Minibinder design against FlhC

The target was the transcriptional activator FlhC from Candidatus Gallionella acididurans.

Target sequence: MANDSQNLQAQSQAAFLLKSGLRIPLVRSLTGMSWRSLRDLWEVWHGSDIQPPGRMPSNAFAYIKAGQSQVALATLVTVYLSLEKEHQTPTDAFVAAWASTRLFQGQETQLDINAAWYAVRDTKAGLMSFCKCKDCKAGYFFDAKETRKKTKCVFCGSLENSLAGATQCN

Starting binder sequence: MSKKEAVKELLSILKKAKESDNEEVRESAERIEEALEEGLLTSDPEFLVATQMALYLAAKANVDVDAESVREKVKEAIEEE

Co-folded model of the target and the binder:
């Protein structure tokens, strides 16, 4: 049962996520707020005519093909998983991870927050393998559907992960 | 290991990355170095991001770094808080 303190936290997180551009269905799933409240908040930051649901990619690799940085997404997921282990809620962990990655992005190089959430979701759902590179130990993505191609580590370029490294992904 | 000692380790790595012939690597290393030196990274998530980016830039710059050792040192610094 939510109380006034929990409702205020959900509203604050929803406002932050909506201002950052996270789409209403995703904010609803993270905060539990009603569609009506979220639409009203969305209009504050983005206007009622600029909500294009269903026309945007809905998985992490689609955003990467559209130009989103794999390095930035993998870094965000790494931080998220560390925070989730620290017993924070998924919403708290995502908000903190997103806020921290913005400190290192230039104004001309903005990461789409929707891509960031799909990277987290797809990793947790097992739709993307998130594995440590054998050479540099950074976590990064393997597309589960691209097993026939050799995969380079996006951080160091190592090919050591192509066949033998796949068994080290969990 | 303290956060101050971990920051010195990251700064050492970033100084070497700034010797790269890749302009984007040098500029990114400088931004992270400045943030660390000015004490702008005060939370554990921000410190983890700085660590990840420093290791990425070192790899791009062909800097020989024991990444696993650095990550362990940063983890210890966070846990001592």

All structures and effects described here came from computer predictions of the interface, and none was measured.

Design 1. The first edit was V49A, in binder helix 3, where the valine lay against target T75, S100, T101 and F104. The calculation rated it level with the starting design, which was kept. A49 reached only F104, while binder M53 gained a contact with target V71. That gain may have offset the loss of the valine's methyl groups.

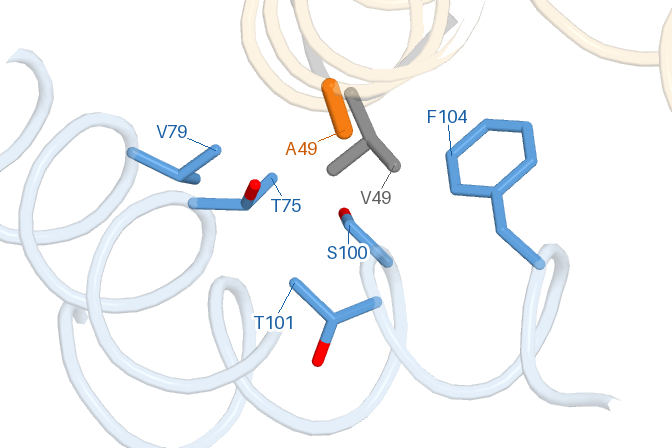
V49A beside target T75, V79, S100, T101 and F104, with the old side chain gray, the new one orange and target residues blue. These views use one predicted model apiece and draw its polar contacts as dashes; the text follows the consensus of the predictions, so the two can differ.

Design 2. In R31I+E46L, two charged residues became hydrophobic. R31, in helix 2, had only grazed target F104, and E46, in helix 3, had rested on target S100 and L103. The pair was strongly disfavored by the calculation and was dropped. No reliable placement of the binder emerged, so there were no new contacts to examine, and the loss could not be assigned to either edit.

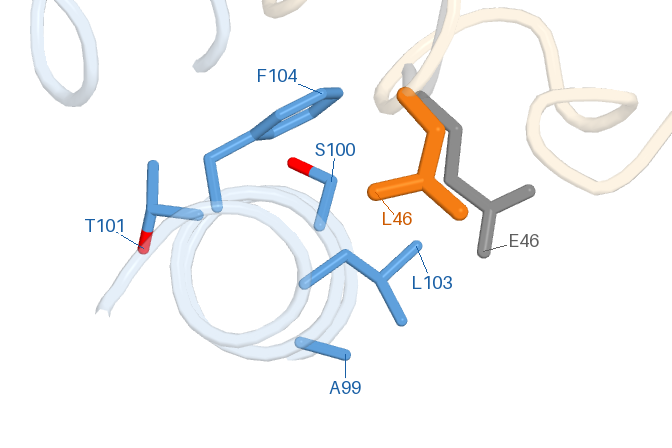
E46L, overlaid on the earlier design's pose, near target S100, L103 and F104.

Design 3. Y56W+K60F placed two large aromatic groups on helix 3. Y56 had contacted target V71 and F155, whereas K60 had no lasting partner. The calculation disfavored this design heavily, and the starting sequence remained the best design so far. The model could not settle on how the chains met. Crowding by the added rings was one possible cause, but neither edit was tested alone.

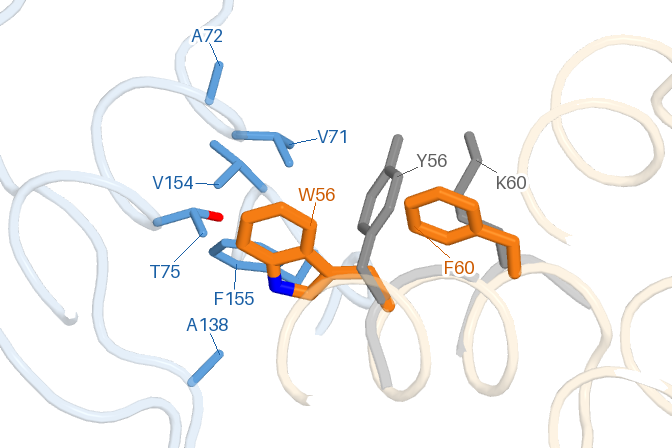
Y56W+K60F, overlaid on the earlier design's pose, with target V71, T75, V154 and F155.

Design 4. E24N replaced a helix 2 glutamate that had made no consistent contact with the target. This edit was favored by the calculation and was carried forward. N24 lay against target E108, a loop residue, and formed a hydrogen bond to it, while binder E46 lost touch with target L103. Two glutamates repel each other, but a neutral amide can donate a hydrogen bond to a carboxylate, which probably explained the gain.

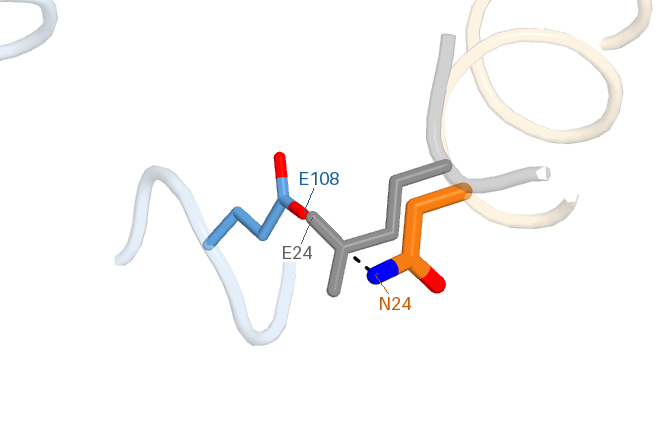
E24N and target E108.

Design 5. R71N shortened an arginine in helix 4 that had formed a hydrogen bond to the backbone of target C136 and lain along the strand residues K137 and A138. Compared with the best design so far, it was strongly disfavored and was discarded. The binder's position became uncertain. Asparagine can also donate hydrogen bonds, but it probably lacked the reach to replace arginine here.

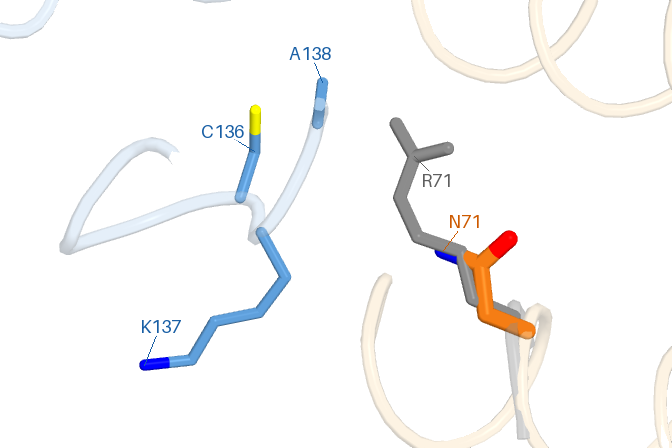
R71N, overlaid on the earlier design's pose, beside target C136, K137 and A138.

Design 6. A35L+L41V enlarged one hydrophobic side chain and trimmed another. A35, in helix 2, had touched target L103, and the loop residue L41 had touched target F104. The calculation favored the pair, and both edits joined E24N in the best design so far. L35 covered L103 and F104, and V41 kept the F104 contact. Fuller burial of this nonpolar patch was a likely reason, although the separate contribution of each edit was unknown.

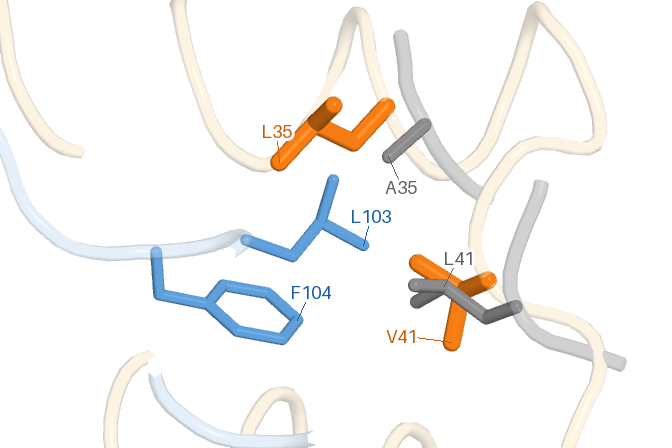
A35L+L41V against target L103 and F104.

Design 7. The next edit was R31L. By this stage, the arginine in helix 2 formed a hydrogen bond to the backbone of target L103. The leucine was disfavored by a wide margin, so R31 stayed. L31 turned up against target L83 and E86, suggesting that the binder had shifted. Together with design 2, this implied that a branched hydrophobic residue suited position 31 poorly, perhaps because it encouraged a different arrangement of the chains.

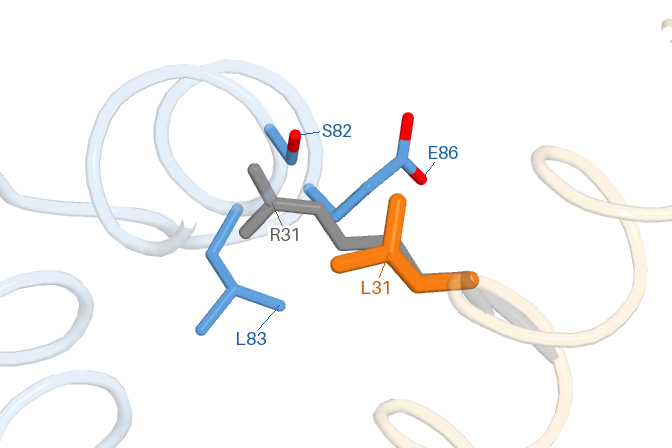
R31L with target S82, L83 and E86, the earlier binder overlaid on the new pose.

Design 8. M53F exchanged a flexible helix 3 methionine, which touched target V71, for a rigid ring. The calculation was indifferent, and the edit was not retained. F53 spread over target V71, A72, T75, F104 and T109, while binder A67 lost its contact with target C136. The ring evidently fitted, but its local gains may have been offset at helix 4.

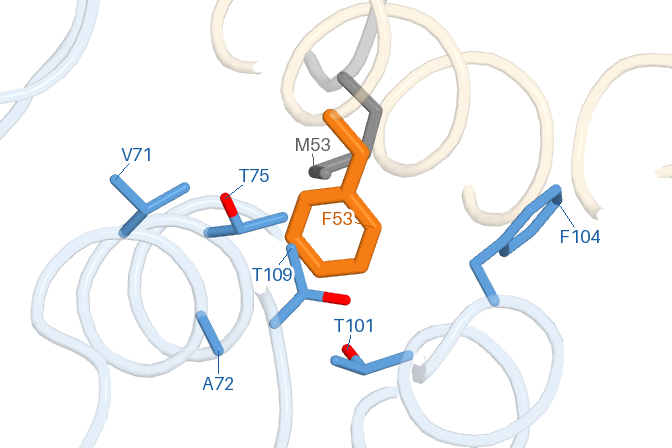
M53F among target V71, A72, T75, F104 and T109.

Design 9. V49I lengthened the helix 3 valine, which then sat against target T75, T101 and F104. Isoleucine was favored by the calculation and became part of the best design so far. I49 kept those partners and also reached target V79 and S100, probably filling the space between the target helices more completely. Since alanine had been tolerated, the response was not a simple trend with size. Binder I32 lost its contact with F104, and R31 lost its hydrogen bond to L103, so that bond alone was unlikely to explain design 7.

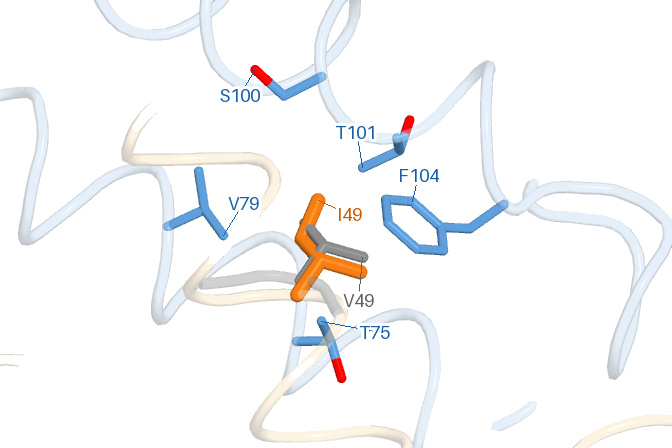
V49I among target T75, V79, S100, T101 and F104.

Design 10. P45A+A59Y altered two separate parts of helix 3. P45 had rested on target L83, and A59 had only brushed the target loop residues F155 and C156. The pair was neither favored nor disfavored, and it was set aside. A45 left L83 and just skimmed target V79 and S100, whereas Y59 settled against F155, C156 and G157. Binder R31 regained its bond to the L103 backbone. From this design alone, the edits might have canceled or each might have mattered little.

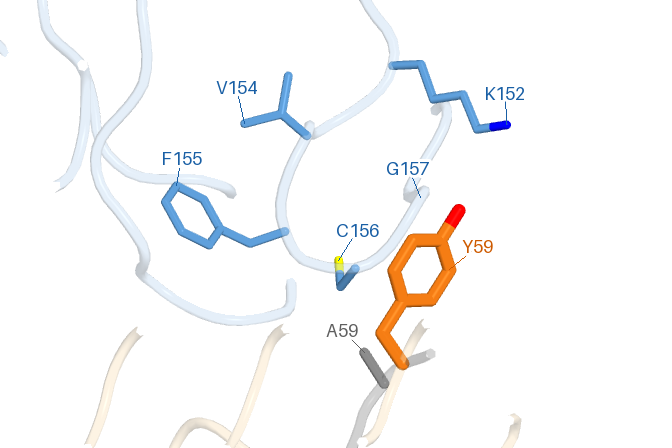
A59Y beside target F155, C156 and G157.

Design 11. P45A+M53F combined the same proline replacement with the ring at position 53. P45 had contacted target L83, and M53 by now contacted target T75. The calculation saw little difference from the best design so far, which stood. A45 again made only glancing contacts, and F53 met target V71, T75, F104 and T109. Binder Y56 gained a hydrogen bond to target E108, but binder Q52 lost one to T75, possibly an even trade.

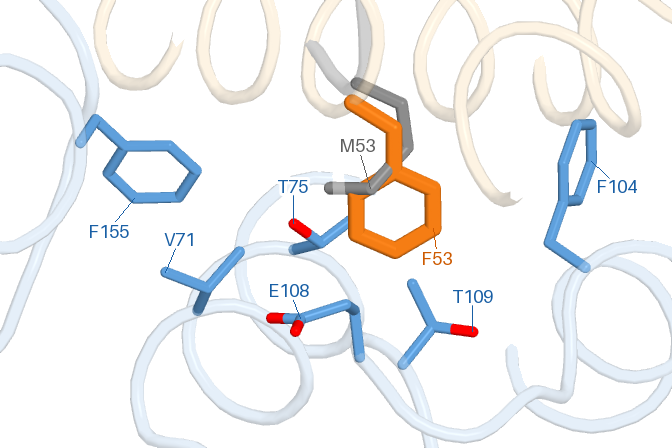
M53F with target V71, T75, F104 and T109.

Design 12. R71Y+E72D changed neighboring residues in helix 4. R71 had bonded to the target C136 backbone and lain along K137 and A138, while E72 had no regular partner. The calculation strongly disfavored the design, and neither edit was kept. Y71 touched only K137, and D72 stayed unengaged. As in design 5, removing arginine seemed the likely cause, since tyrosine offered bulk without reproducing the backbone hydrogen bond.

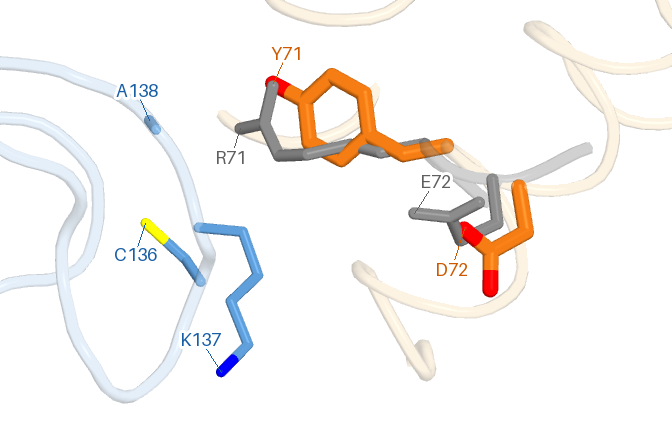
R71Y+E72D near target C136, K137 and A138.

Design 13. A59Y was tested alone, replacing the alanine that lightly touched target F155 and C156. It came out about even in the calculation and was not adopted. Y59 again lay on F155, C156 and G157, and these contacts did not explain the lack of gain. Comparison with design 10 suggested that P45A had also mattered little there.

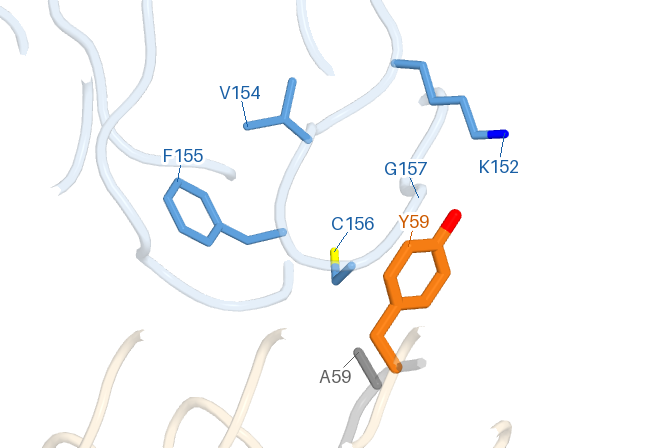
A59Y next to target F155, C156 and G157.

Design 14. E46Q+E72D removed a charge in helix 3 and shortened an acidic side chain in helix 4. E46 had lain on target S100 and F104, and E72 had made no persistent contact. The calculation showed no real preference, so both glutamates stayed. Q46 kept the same partners, and D72 found none. The charge at position 46 therefore seemed dispensable, and the tolerance of E72D pointed further to R71Y as the cause of the loss in design 12.

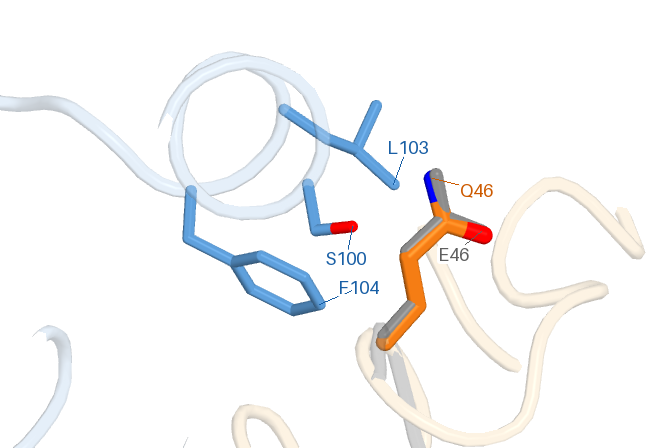
E46Q beside target S100, L103 and F104.

Design 15. M53F was tried alone again, now with I49 present and the methionine resting on target T75. The result was essentially unchanged, and M53 was retained. F53 contacted target V71, T75, F104 and T109. Binder R31 gained a hydrogen bond to the target Q105 backbone and Y56 gained one to E108, while Q52 lost its bond to T75. Once more, the ring appeared to redistribute interactions without a net benefit.

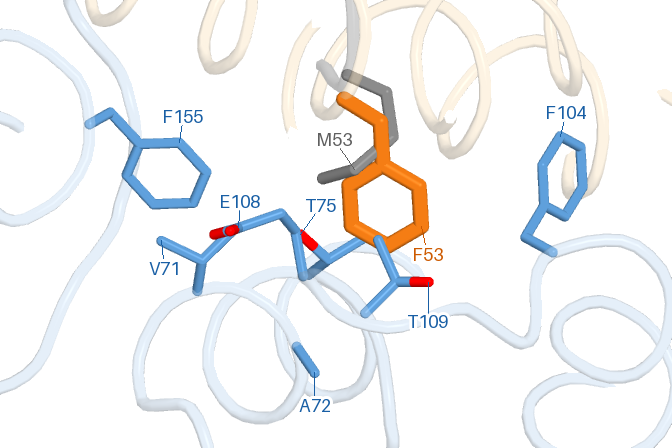
M53F surrounded by target V71, T75, F104, E108 and T109.

The best design overall was design 9, carrying E24N+A35L+L41V+V49I. The calculation favored it strongly over the starting design and modeled its interface with confidence.

Final binder sequence: MSKKEAVKELLSILKKAKESDNENVRESAERIEELLEEGLVTSDPEFLIATQMALYLAAKANVDVDAESVREKVKEAIEEE

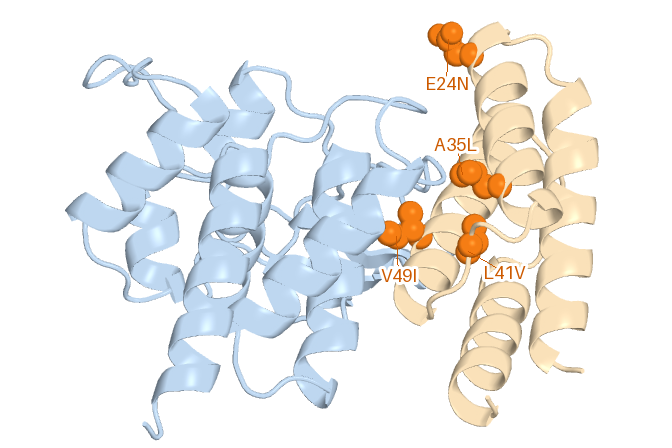
The whole final complex, with the target pale blue, the binder pale orange and the side chains that differ from the start as orange spheres.

The predictions favored a binder that covered the helical target surface around F104 with well-fitted aliphatic side chains. Isoleucine was preferred at binder position 49, reaching target T75, V79, S100, T101 and F104, and L35 and V41 were favored as a pair over L103 and F104. Binder E46 and A50 also bordered F104, while Q52, M53 and Y56 lined target T75, V71 and F155. At position 24, neutral asparagine was preferred to glutamate near target E108, although that contact was not among those seen in the final interface.

A second site lay at target C136, K137 and A138, met by binder A67, E68 and R71. Here the predictions favored arginine at position 71, probably for its combination of reach and backbone hydrogen bonding. They argued against replacing R71, against a branched hydrophobic residue in place of R31, and against the pair Y56W+K60F. Aromatic rings at positions 53 and 59 were tolerated, but their extra contacts brought no predicted gain.